Mutations in a nanobody modelled against the mRNA interferase RelE

A helical surface that mixes aromatic, aliphatic and charged side chains asks a binder to cover its nonpolar patches without leaving polar groups buried and unpaired. The site examined here, on the mRNA interferase RelE from Pseudomonadota, posed this problem to a nanobody. All structures and binding outcomes below were computed rather than measured.

Target sequence: MTIYSLDIPEVVRDELYALDYSVAERFVKKLRKILHNPHVPKNKLRGLPNCYKIKLRDDGIRGVYQVHDQEITVLLIAVCKRDKSAVYETAKDRL

Starting nanobody: QVQLVESGGGLVQAGGSLRLSCAASGIDFGNYFAGWYRQAPGKERELVAGISSIGGTQYYADSVKGRFTISRDNAKNTVYLQMNSLKPEDTAVYYCAALVFDSSAQRYWGQGTQVTVSS

Predicted complex (target, then binder):
Amino acid sequence: MTIYSLDIPEVVRDELYALDYSVAERFVKKLRKILHNPHVPKNKLRGLPNCYKIKLRDDGIRGVYQVHDQEITVLLIAVCKRDKSAVYETAKDRL
Amino acid sequence: QVQLVESGGGLVQAGGSLRLSCAASGIDFGNYFAGWYRQAPGKERELVAGISSIGGTQYYADSVKGRFTISRDNAKNTVYLQMNSLKPEDTAVYYCAALVFDSSAQRYWGQGTQVTVSS
């Protein structure tokens, strides 16, 4: 079983480190699950190649990641605490 | 390699105070969220207090609010838990943790330090 590596651009690192501890803890748990199984068909985004949504529904956190199978890497594209439309538009701008 | 070393645990009378320390190495200040967890015998490990990567915001479990204070010292790369008004139900092994958004998205643990509060 292949475990993917996480690639976090500097701008996304800033978004992540702005989170509260308890939210960050839950997000880390979610990211670890994704690194073990990043292709989640129900979360696949239309119009963005190999991109998937990630959400912490109770915390209002939305994110987008892109899977790079050749590099065995998950690229975290955007994280937003607000409107899911905003995180999708942000991801489009960064791709 | 990230390492966390706790100290400051011990035996204390109810109503007393202890200060736990967690010295971090292998990671720079501002590149991790720090938290204190505790685990009593037969119970699951629970988050007691957490502090943001730069120290701007803190989280406290309801059971410790007003009694415990988490802080961090940039110069020493050390995280503290000041525990006041201790109760027998605070008896547990206390663990320092670091949440790191690195390539593996890991939480790192210290070895734990025992806190025992006698009535």
């Amino acid at each position: 079983m292949t475990i993917y590596s996480l690639d976090i651009p500097e701008v996304v690192r800033d978004e992540l480190y702005a989170l509260d501890y308890s939210v960050a803890e839950r997000f880390v748990k979610k990211l670890r699950k994704i690194l073990h199984n990043p292709h989640v068909p129900k979360n696949k985004l239309r119009g963005l190649p190999n991109c998937y949504k990630i959400k912490l529904r109770d915390d209002g956190i939305r994110g987008v990641y892109q899977v790079h199978d050749q590099e065995i890497t998950v690229l975290l594209i955007a994280v937003c605490k607000r409107d899911k439309s905003a995180v999708y538009e942000t991801a489009k701008d960064r791709l | 390699q990230v390492q966390l070393v706790e100290s400051g645990g011990g035996l204390v009378q109810a109503g007393g105070s202890l200060r736990l320390s967690c010295a971090a190495s292998g990671i720079d200040f501002g590149n991790y969220f720090a938290g204190w967890y505790r685990q009593a015998p037969g119970k699951e490990r629970e988050l007691v207090a957490g502090i943001s990567s730069i120290g701007g915001t803190q989280y406290y479990a309801d059971s410790v609010k007003g009694r415990f204070t988490i802080s961090r010292d940039n110069a020493k790369n050390t995280v503290y838990l000041q525990m006041n008004s201790l109760k027998p139900e605070d008896t547990a092994v206390y663990y320092c943790a670091a949440l790191v958004f690195d390539s593996s998205a890991q939480r790192y643990w210290g070895q734990g330090t025992q806190v025992t509060v006698s009535s």

Numbering was sequential along each chain, without an antibody scheme. In the starting model, the binder's CDR1 and CDR2 met target Tyr17, framework Tyr37 and Leu47 lay against target Tyr21, and CDR3 reached target Ala24, Glu25, Val28 and Leu31. Each variant was made from, and compared with, the working design, the best up to that point.

Phe33Asn/Leu99Ile/Ser103Thr in the binder produced much looser predicted binding and was discarded. Phe33 in CDR1 had covered target Tyr17, Tyr21 and neighbouring residues. In CDR3, Leu99 had packed against target Tyr21, Ala24 and Glu25, and Ser103 had formed a main-chain hydrogen bond with target Leu6. The variant could not be placed reliably, so its own contacts were unknown.

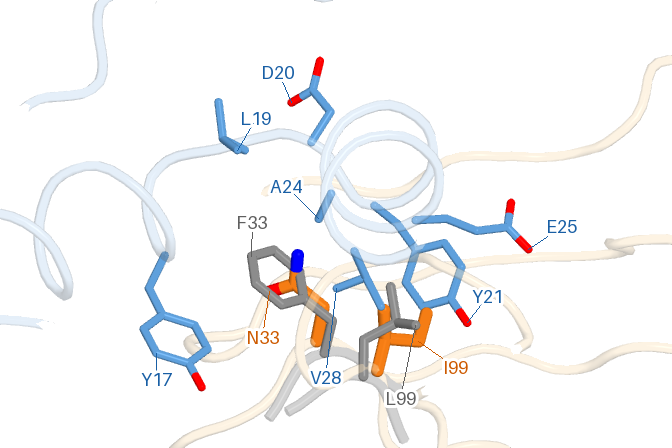
Phe33Asn and Leu99Ile overlaid on the earlier pose near target Tyr17, Tyr21 and Glu25, with old side chains gray, new ones orange and target residues blue. Throughout, dashed lines are the polar contacts of just the one model drawn; the text goes by what most predictions agree on, which may be fewer bonds.

Swapped into the working design, Asn31Arg/Phe33Asn/Ser53Ala/Thr57Lys boosted predicted binding, and all were carried forward. In CDR1, Arg31 gave up hydrogen bonds to target Arg13 and Tyr17, while the smaller Asn33 still met both target tyrosines. In CDR2, Ala53 added a main-chain hydrogen bond with target Tyr17, and Lys57 bonded to the backbone of target Ala18 and rested on Asp20. Binder Tyr32, Leu47 and Ile54 also gained packing. Closer seating of CDR2 may have contributed, although no mutation was isolated.

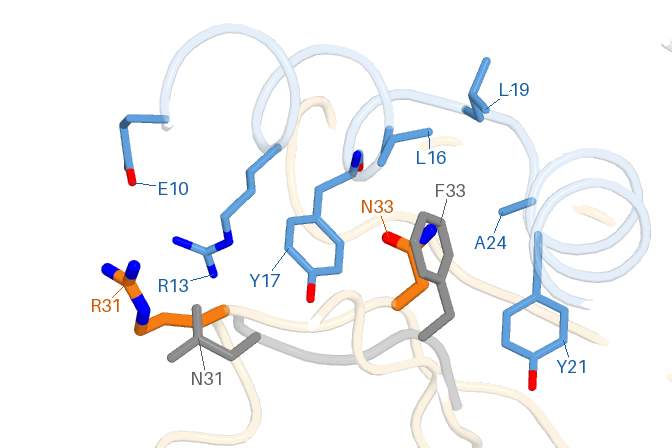
Phe33Asn and Asn31Arg beside target Arg13, Tyr17 and Tyr21.

After Ser52Thr/Ser103Thr/Gln106Asn, the binder showed a large loss in predicted affinity, and the variant was dropped. Ser52 had packed on target Ala18, Ser103 had paired with target Leu6, and Gln106 had only grazed target Arg32. No dependable pose emerged. Threonine adds a methyl branch close to the backbone, which either serine site may have accommodated poorly.

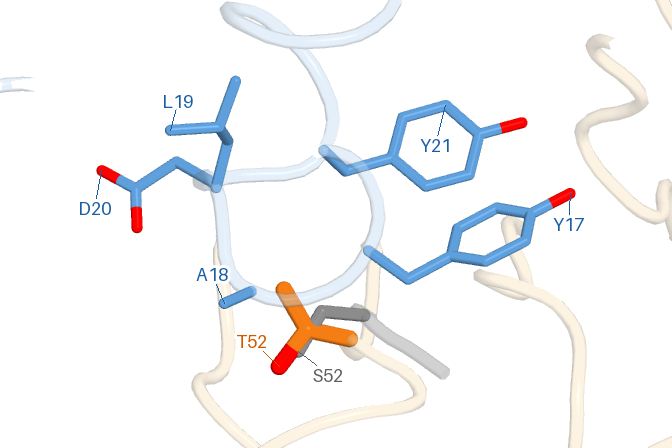
Ser52Thr near target Tyr17, Ala18 and Leu19.

Following Ile54Gly/Leu99Val/Ser104Thr/Arg107Gln, the target was predicted to be bound far worse than by the working design, which was retained. Glycine removed a side chain that had covered target Asp14, Tyr17 and Ala18, and glutamine removed the charge that had paired with target Glu25. Valine shortened the side chain facing target Val28, while position 104 had been peripheral. Without a credible complex, these effects could not be separated.

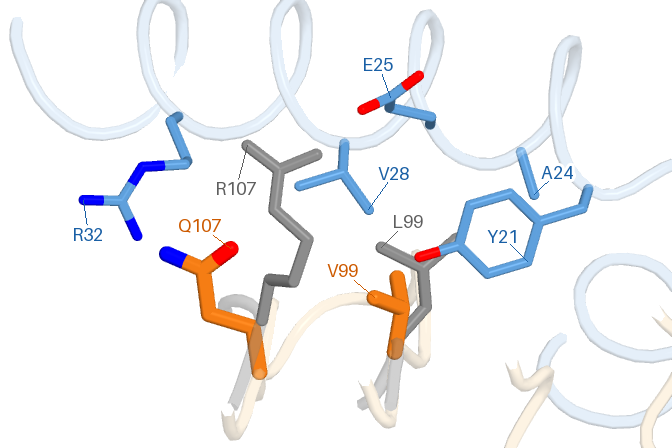
Leu99Val and Arg107Gln overlaid on the earlier pose near target Tyr21, Glu25 and Val28.

For Tyr32Leu/Gly35Leu/Lys57Ser/Phe101Val, binding was expected to be much weaker, and nothing was kept. Phe101 had lain among target Ile8, Leu16, Tyr17, Ala24, Val28 and Leu31, a nonpolar hollow that valine would probably underfill. Tyr32 had packed on target Tyr17, Lys57 had reached target Ala18, and Gly35 had sat close to target Tyr21. The variant's placement was too uncertain to assign a cause.

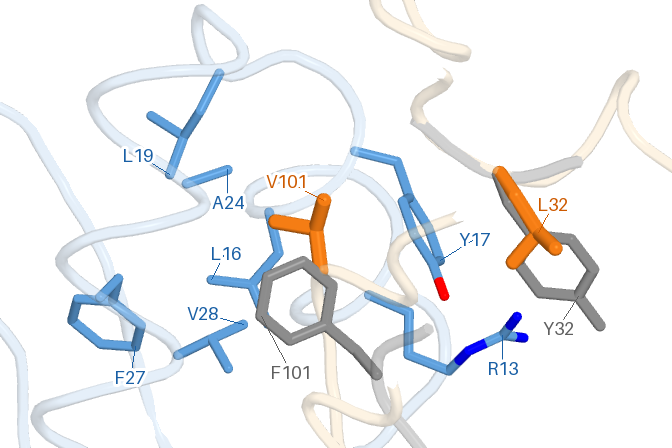
Phe101Val and Tyr32Leu overlaid on the earlier pose near target Leu16, Tyr17 and Val28.

Leu99Tyr/Asp102Ser/Ser103Thr/Ala105Phe, all in CDR3, produced far looser modelled binding and was set aside. Leu99 had fitted against the target helix from Tyr21 to Val28, Ala105 against target Leu31, and Asp102 and Ser103 beside target Leu6. Aromatic rings at 99 and 105 may have crowded the loop, although no trustworthy pose was available to show this.

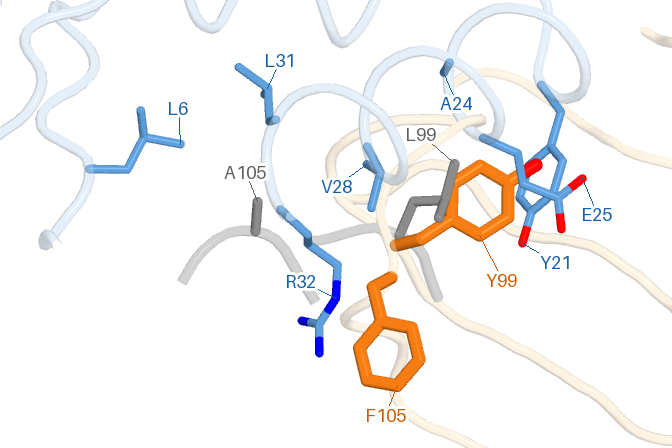
Leu99Tyr and Ala105Phe overlaid on the earlier pose near target Tyr21, Val28 and Leu31.

Introduced into the working design, Ile54Ser/Gln58Thr/Gln106Arg/Arg107Gln severely impaired predicted binding and was not adopted. Ile54 and Arg107 had contacted target Tyr17 and Glu25, respectively, whereas both glutamines had been marginal. The binding mode was unresolved, but serine offered less nonpolar surface than isoleucine, and Arg106 may have put positive charge near target Arg32.

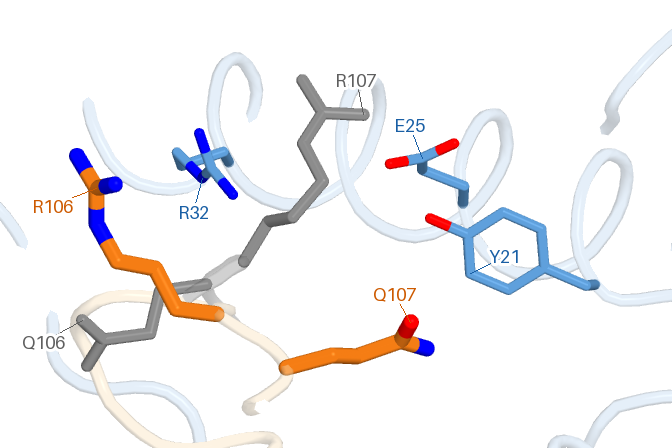
Arg107Gln and Gln106Arg near target Tyr21, Glu25 and Arg32.

After Leu99Val/Gln106Asn/Arg107Leu, the binder showed a gain in predicted affinity, and this variant became the working design. Val99 preserved leucine's packing on target Tyr21, Ala24, Glu25 and Val28, and Asn106 lightly touched target Val28 and Arg32. Leu107 gave up the salt bridge to target Glu25 and only skimmed the helix, while binder Tyr59 lost packing on target Asp20 and Ser22. These contacts did not explain the gain, but they indicated that the salt bridge was dispensable. Leu99Val and Gln106Asn had each appeared in a rejected variant, illustrating how little a combined result says about one mutation.

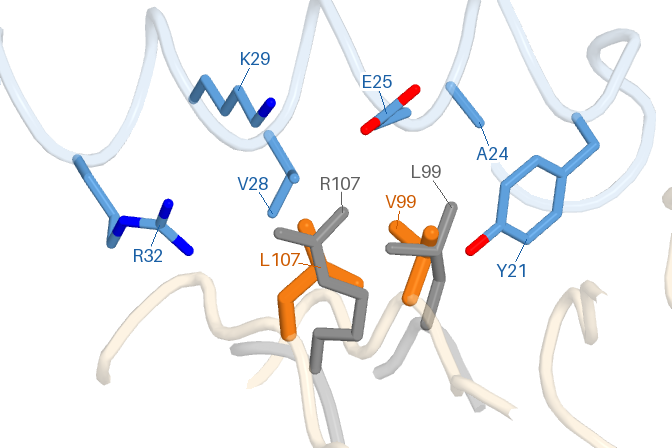
Leu99Val and Arg107Leu beside target Tyr21, Glu25 and Val28.

Following Val99Ile/Asn106Val, the target was bound far worse in the prediction, and both mutations were discarded. Val99 had packed along the target helix, and Asn106 had brushed target Arg32. No convincing pose was found. As both leucine and valine had fitted at 99, size alone seemed an unlikely cause; isoleucine's shape or the lost amide at 106 could have mattered.

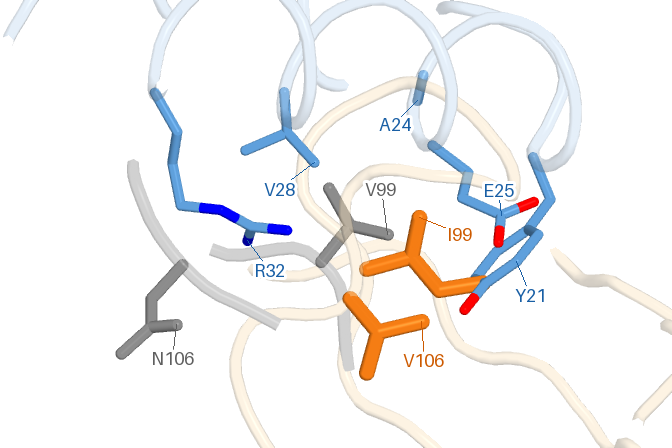
Val99Ile and Asn106Val overlaid on the earlier pose near target Glu25, Val28 and Arg32.

For Tyr32Asn/Ile54Tyr, binding was expected to be weaker than that of the working design, which stayed in place. Asn32 kept its packing on target Tyr17 and added a hydrogen bond. Tyr54, however, met only Tyr17, abandoning target Asp14 and Ala18. The main-chain bonds from binder positions 53 and 54 to Tyr17 disappeared, as did Asn33's packing there. The new bond apparently did not compensate.

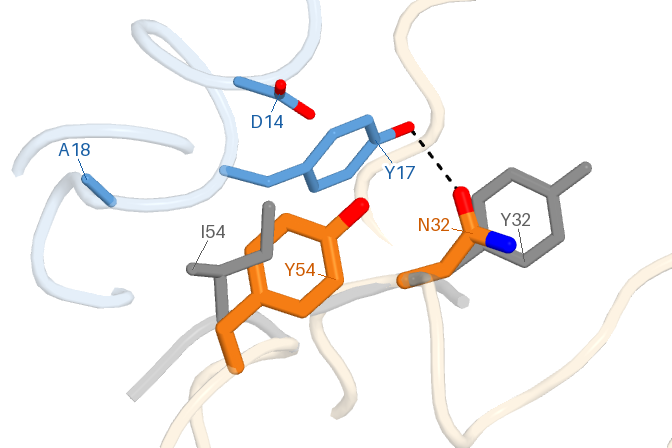
Ile54Tyr and Tyr32Asn beside target Asp14, Tyr17 and Ala18.

Asn33Thr/Gly35Phe/Lys57Tyr/Asn106Tyr produced much looser computed binding and was rejected. Asn33 and Lys57 had hydrogen-bonded to the backbone of target Leu19 and Ala18, respectively, while Gly35 and Asn106 had made only glancing contact. The variant had no well-defined position. Loss of those bonds, or crowding of target Tyr21 by Phe35, were possible explanations.

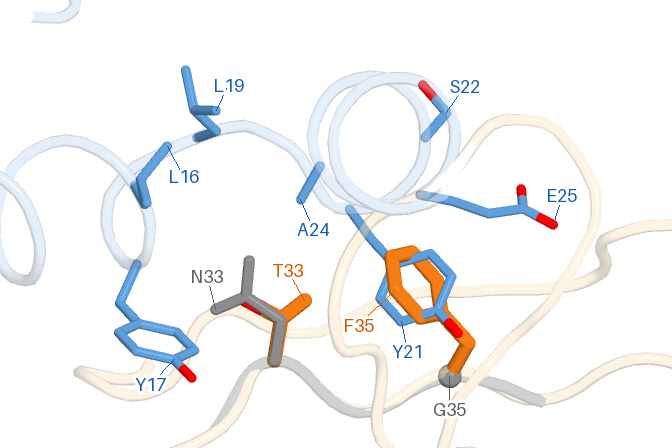
Asn33Thr and Gly35Phe overlaid on the earlier pose near target Tyr17, Leu19 and Tyr21.

Placed in the working design, Ile51Val/Ser52Tyr/Phe101Trp greatly impaired predicted binding and was not kept. Val51 lost a faint contact with target Tyr21. Tyr52 packed on target Leu19 and Asp20 and hydrogen-bonded to the latter. Trp101 occupied most of the hollow but lost target Leu31 and the backbone bonds to target Arg13 and Tyr17. Binder Leu107 gained packing on target Glu25, yet Tyr37 lost its bond to target Tyr21, and Ala53 and Ile54 lost theirs to Tyr17. The larger rings may have displaced the binder.

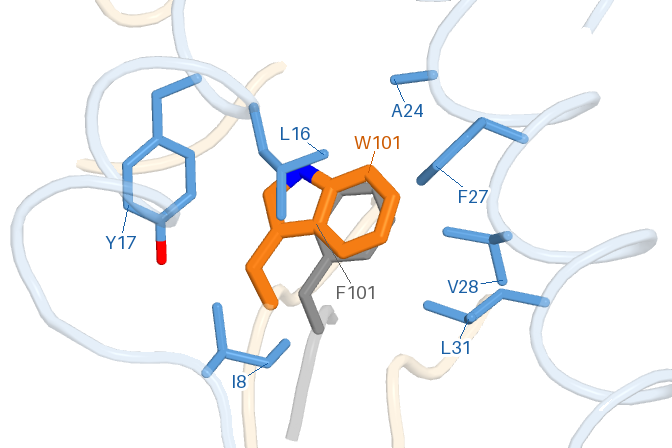
Phe101Trp among target Leu16, Tyr17, Phe27 and Val28.

After Ala34Gly/Ser52Gly/Leu107Ser, the binder showed a steep loss in predicted affinity, and the working design was unchanged. All three original residues had only skirted the target, around Tyr17 to Tyr21 or along the adjoining helix, and the variant gave no reliable complex. The contacts thus offered little explanation, though the glycines may have made the binder too flexible.

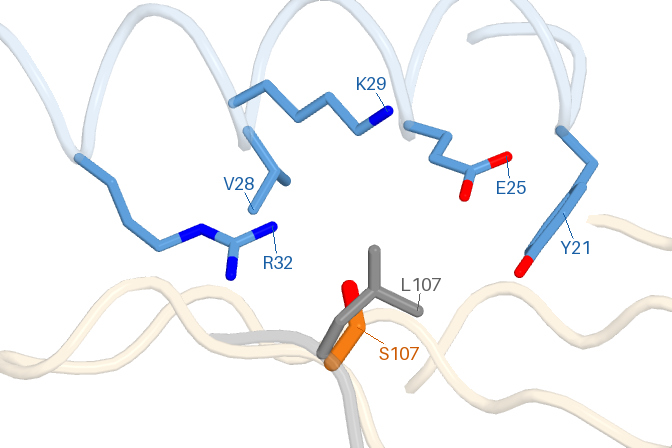
Leu107Ser near target Glu25, Val28 and Arg32.

Following Ser52Met/Ser104Glu, the target was predicted to be bound much worse, and the pair was dropped. Both serines had made slight contact, whereas Met52 packed on target Leu19, Asp20 and Tyr21, and Glu104 formed a backbone hydrogen bond with target Arg32. As in the variant carrying Tyr52, binder Ala53 and Ile54 lost their main-chain bonds to target Tyr17, suggesting that bulk at 52 pushed CDR2 away.

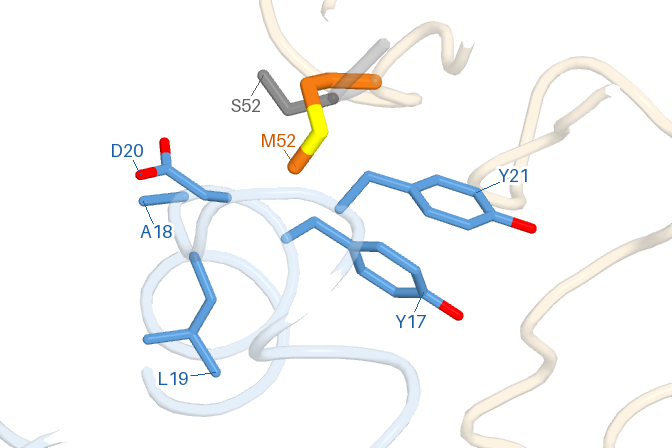
Ser52Met beside target Leu19, Asp20 and Tyr21.

For Val99Thr/Phe101Met, binding was expected to be far weaker, and neither mutation was retained. Threonine put a hydroxyl where valine had met target Ala24 and Val28, and methionine replaced the rigid ring in the hollow with a flexible chain. Either could have degraded nonpolar packing, but the pose was too doubtful to tell.

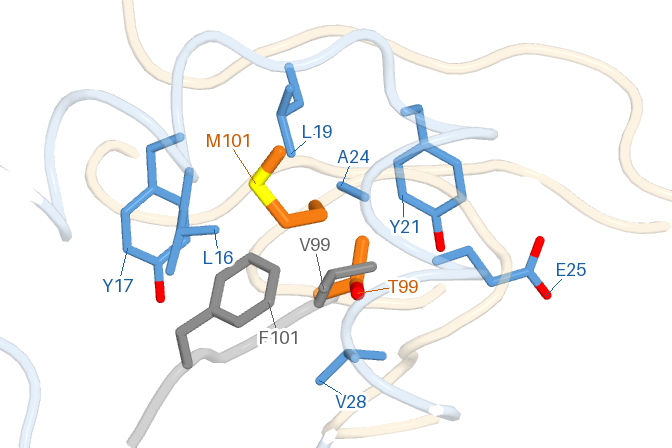
Phe101Met and Val99Thr overlaid on the earlier pose near target Tyr17, Ala24 and Val28.

Ala53Val/Phe101Met/Ala105Met/Leu107Arg produced much looser predicted binding and was discarded. Ala53 had sat against target Tyr17 and Ala105 against target Leu31, each also making a backbone hydrogen bond, so larger residues may have lacked room. The ring at 101 was again absent. Restoring arginine at 107 did not offset the other changes, and no firm pose resulted.

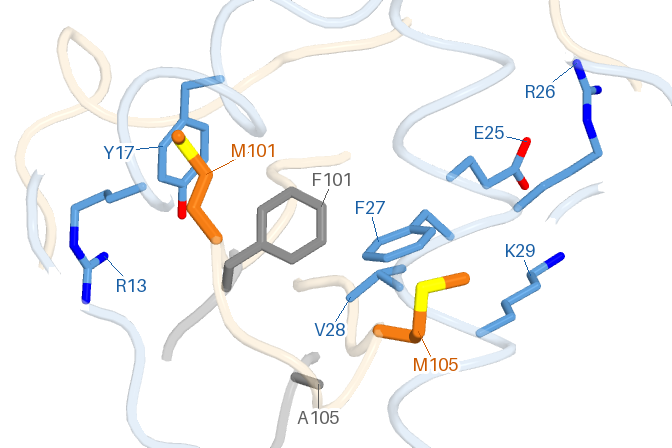
Phe101Met and Ala105Met overlaid on the earlier pose near target Tyr17, Phe27 and Val28.

Swapped into the working design, Gly35Leu/Ser52Tyr/Tyr59Glu/Leu107Tyr sharply impaired modelled binding and was set aside. The original residues had all made light contact, and the variant could not be positioned with confidence. Added bulk at 35 and 52 matched earlier unfavorable combinations, and Glu59 may have brought negative charge near target Asp20.

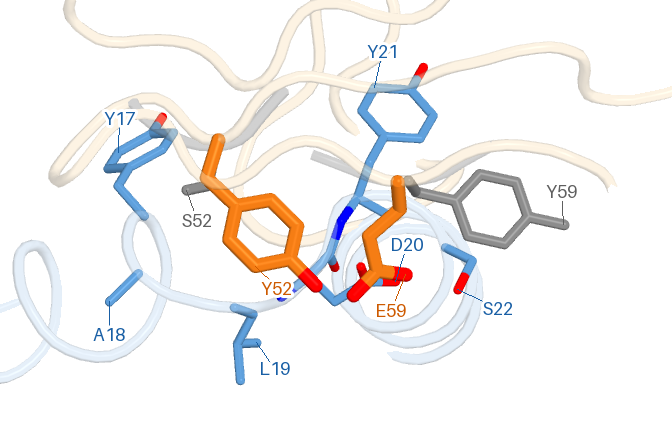
Ser52Tyr and Tyr59Glu overlaid on the earlier pose near target Leu19, Asp20 and Ser22.

After Gly30Tyr/Gln58Ile, the binder showed a gain in predicted affinity, and both mutations were carried forward. Tyr30 in CDR1 just reached target Tyr17, where glycine had made no persistent contact, and position 58 in CDR2 made none before or after. Direct contacts did not account for the gain, which may have reflected loop conformation.

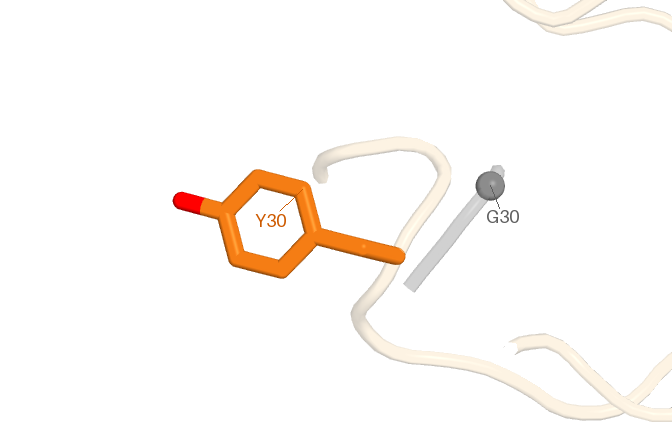
Gly30Tyr, with the previous binder overlaid on the new pose and no target residue near enough to be drawn.

This variant was the best overall, with a confidently modelled interface and far stronger predicted binding than the starting nanobody. It carried Gly30Tyr/Asn31Arg/Phe33Asn/Ser53Ala/Thr57Lys/Gln58Ile/Leu99Val/Gln106Asn/Arg107Leu. In its model, binder Arg31 formed a salt bridge with target Glu10, despite lying near the like-charged Arg13, and binder Ser104 and Asn106 hydrogen-bonded to target Arg32.

Final nanobody: QVQLVESGGGLVQAGGSLRLSCAASGIDFYRYNAGWYRQAPGKERELVAGISAIGGKIYYADSVKGRFTISRDNAKNTVYLQMNSLKPEDTAVYYCAAVVFDSSANLYWGQGTQVTVSS

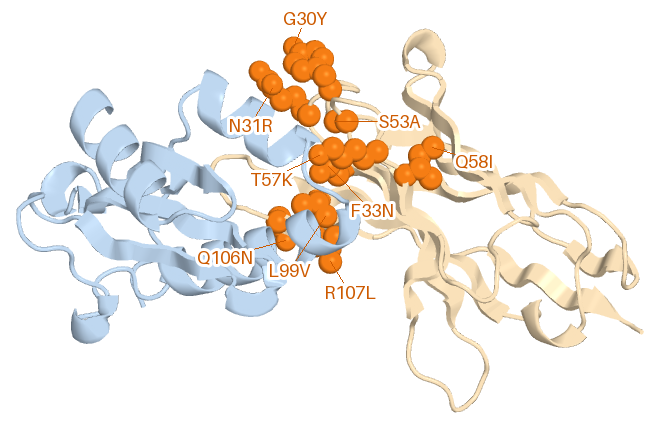
The final complex, with the target pale blue, the binder pale orange and side chains that differ from the start as orange spheres.

The predictions favored a binder that fitted closely around target Tyr17 and Tyr21 and filled the adjacent hollow, although no mutation was tested alone. The hollow, lined by target Leu16, Ala24, Phe27, Val28 and Leu31, suited phenylalanine at binder position 101, with a compact nonpolar residue such as valine at 99 against the helix. Target Tyr17 was best met by Ala53 and Ile54, which combined packing with main-chain hydrogen bonds, alongside a small Ser52 and a Lys57 able to reach the backbone of target Ala18. Target Tyr21 was held by binder Asn33, Tyr37 and Leu47, with Gly35 leaving room, and Ser103 paired with the backbone of target Leu6.

The predictions disfavored combinations that enlarged binder positions 35, 52 or 105, replaced Ile54 or Phe101, or introduced threonine at 103. A salt bridge to target Glu25 was not required, and extra side-chain contacts did not pay in any variant that lost the main-chain bonds between CDR2 and target Tyr17.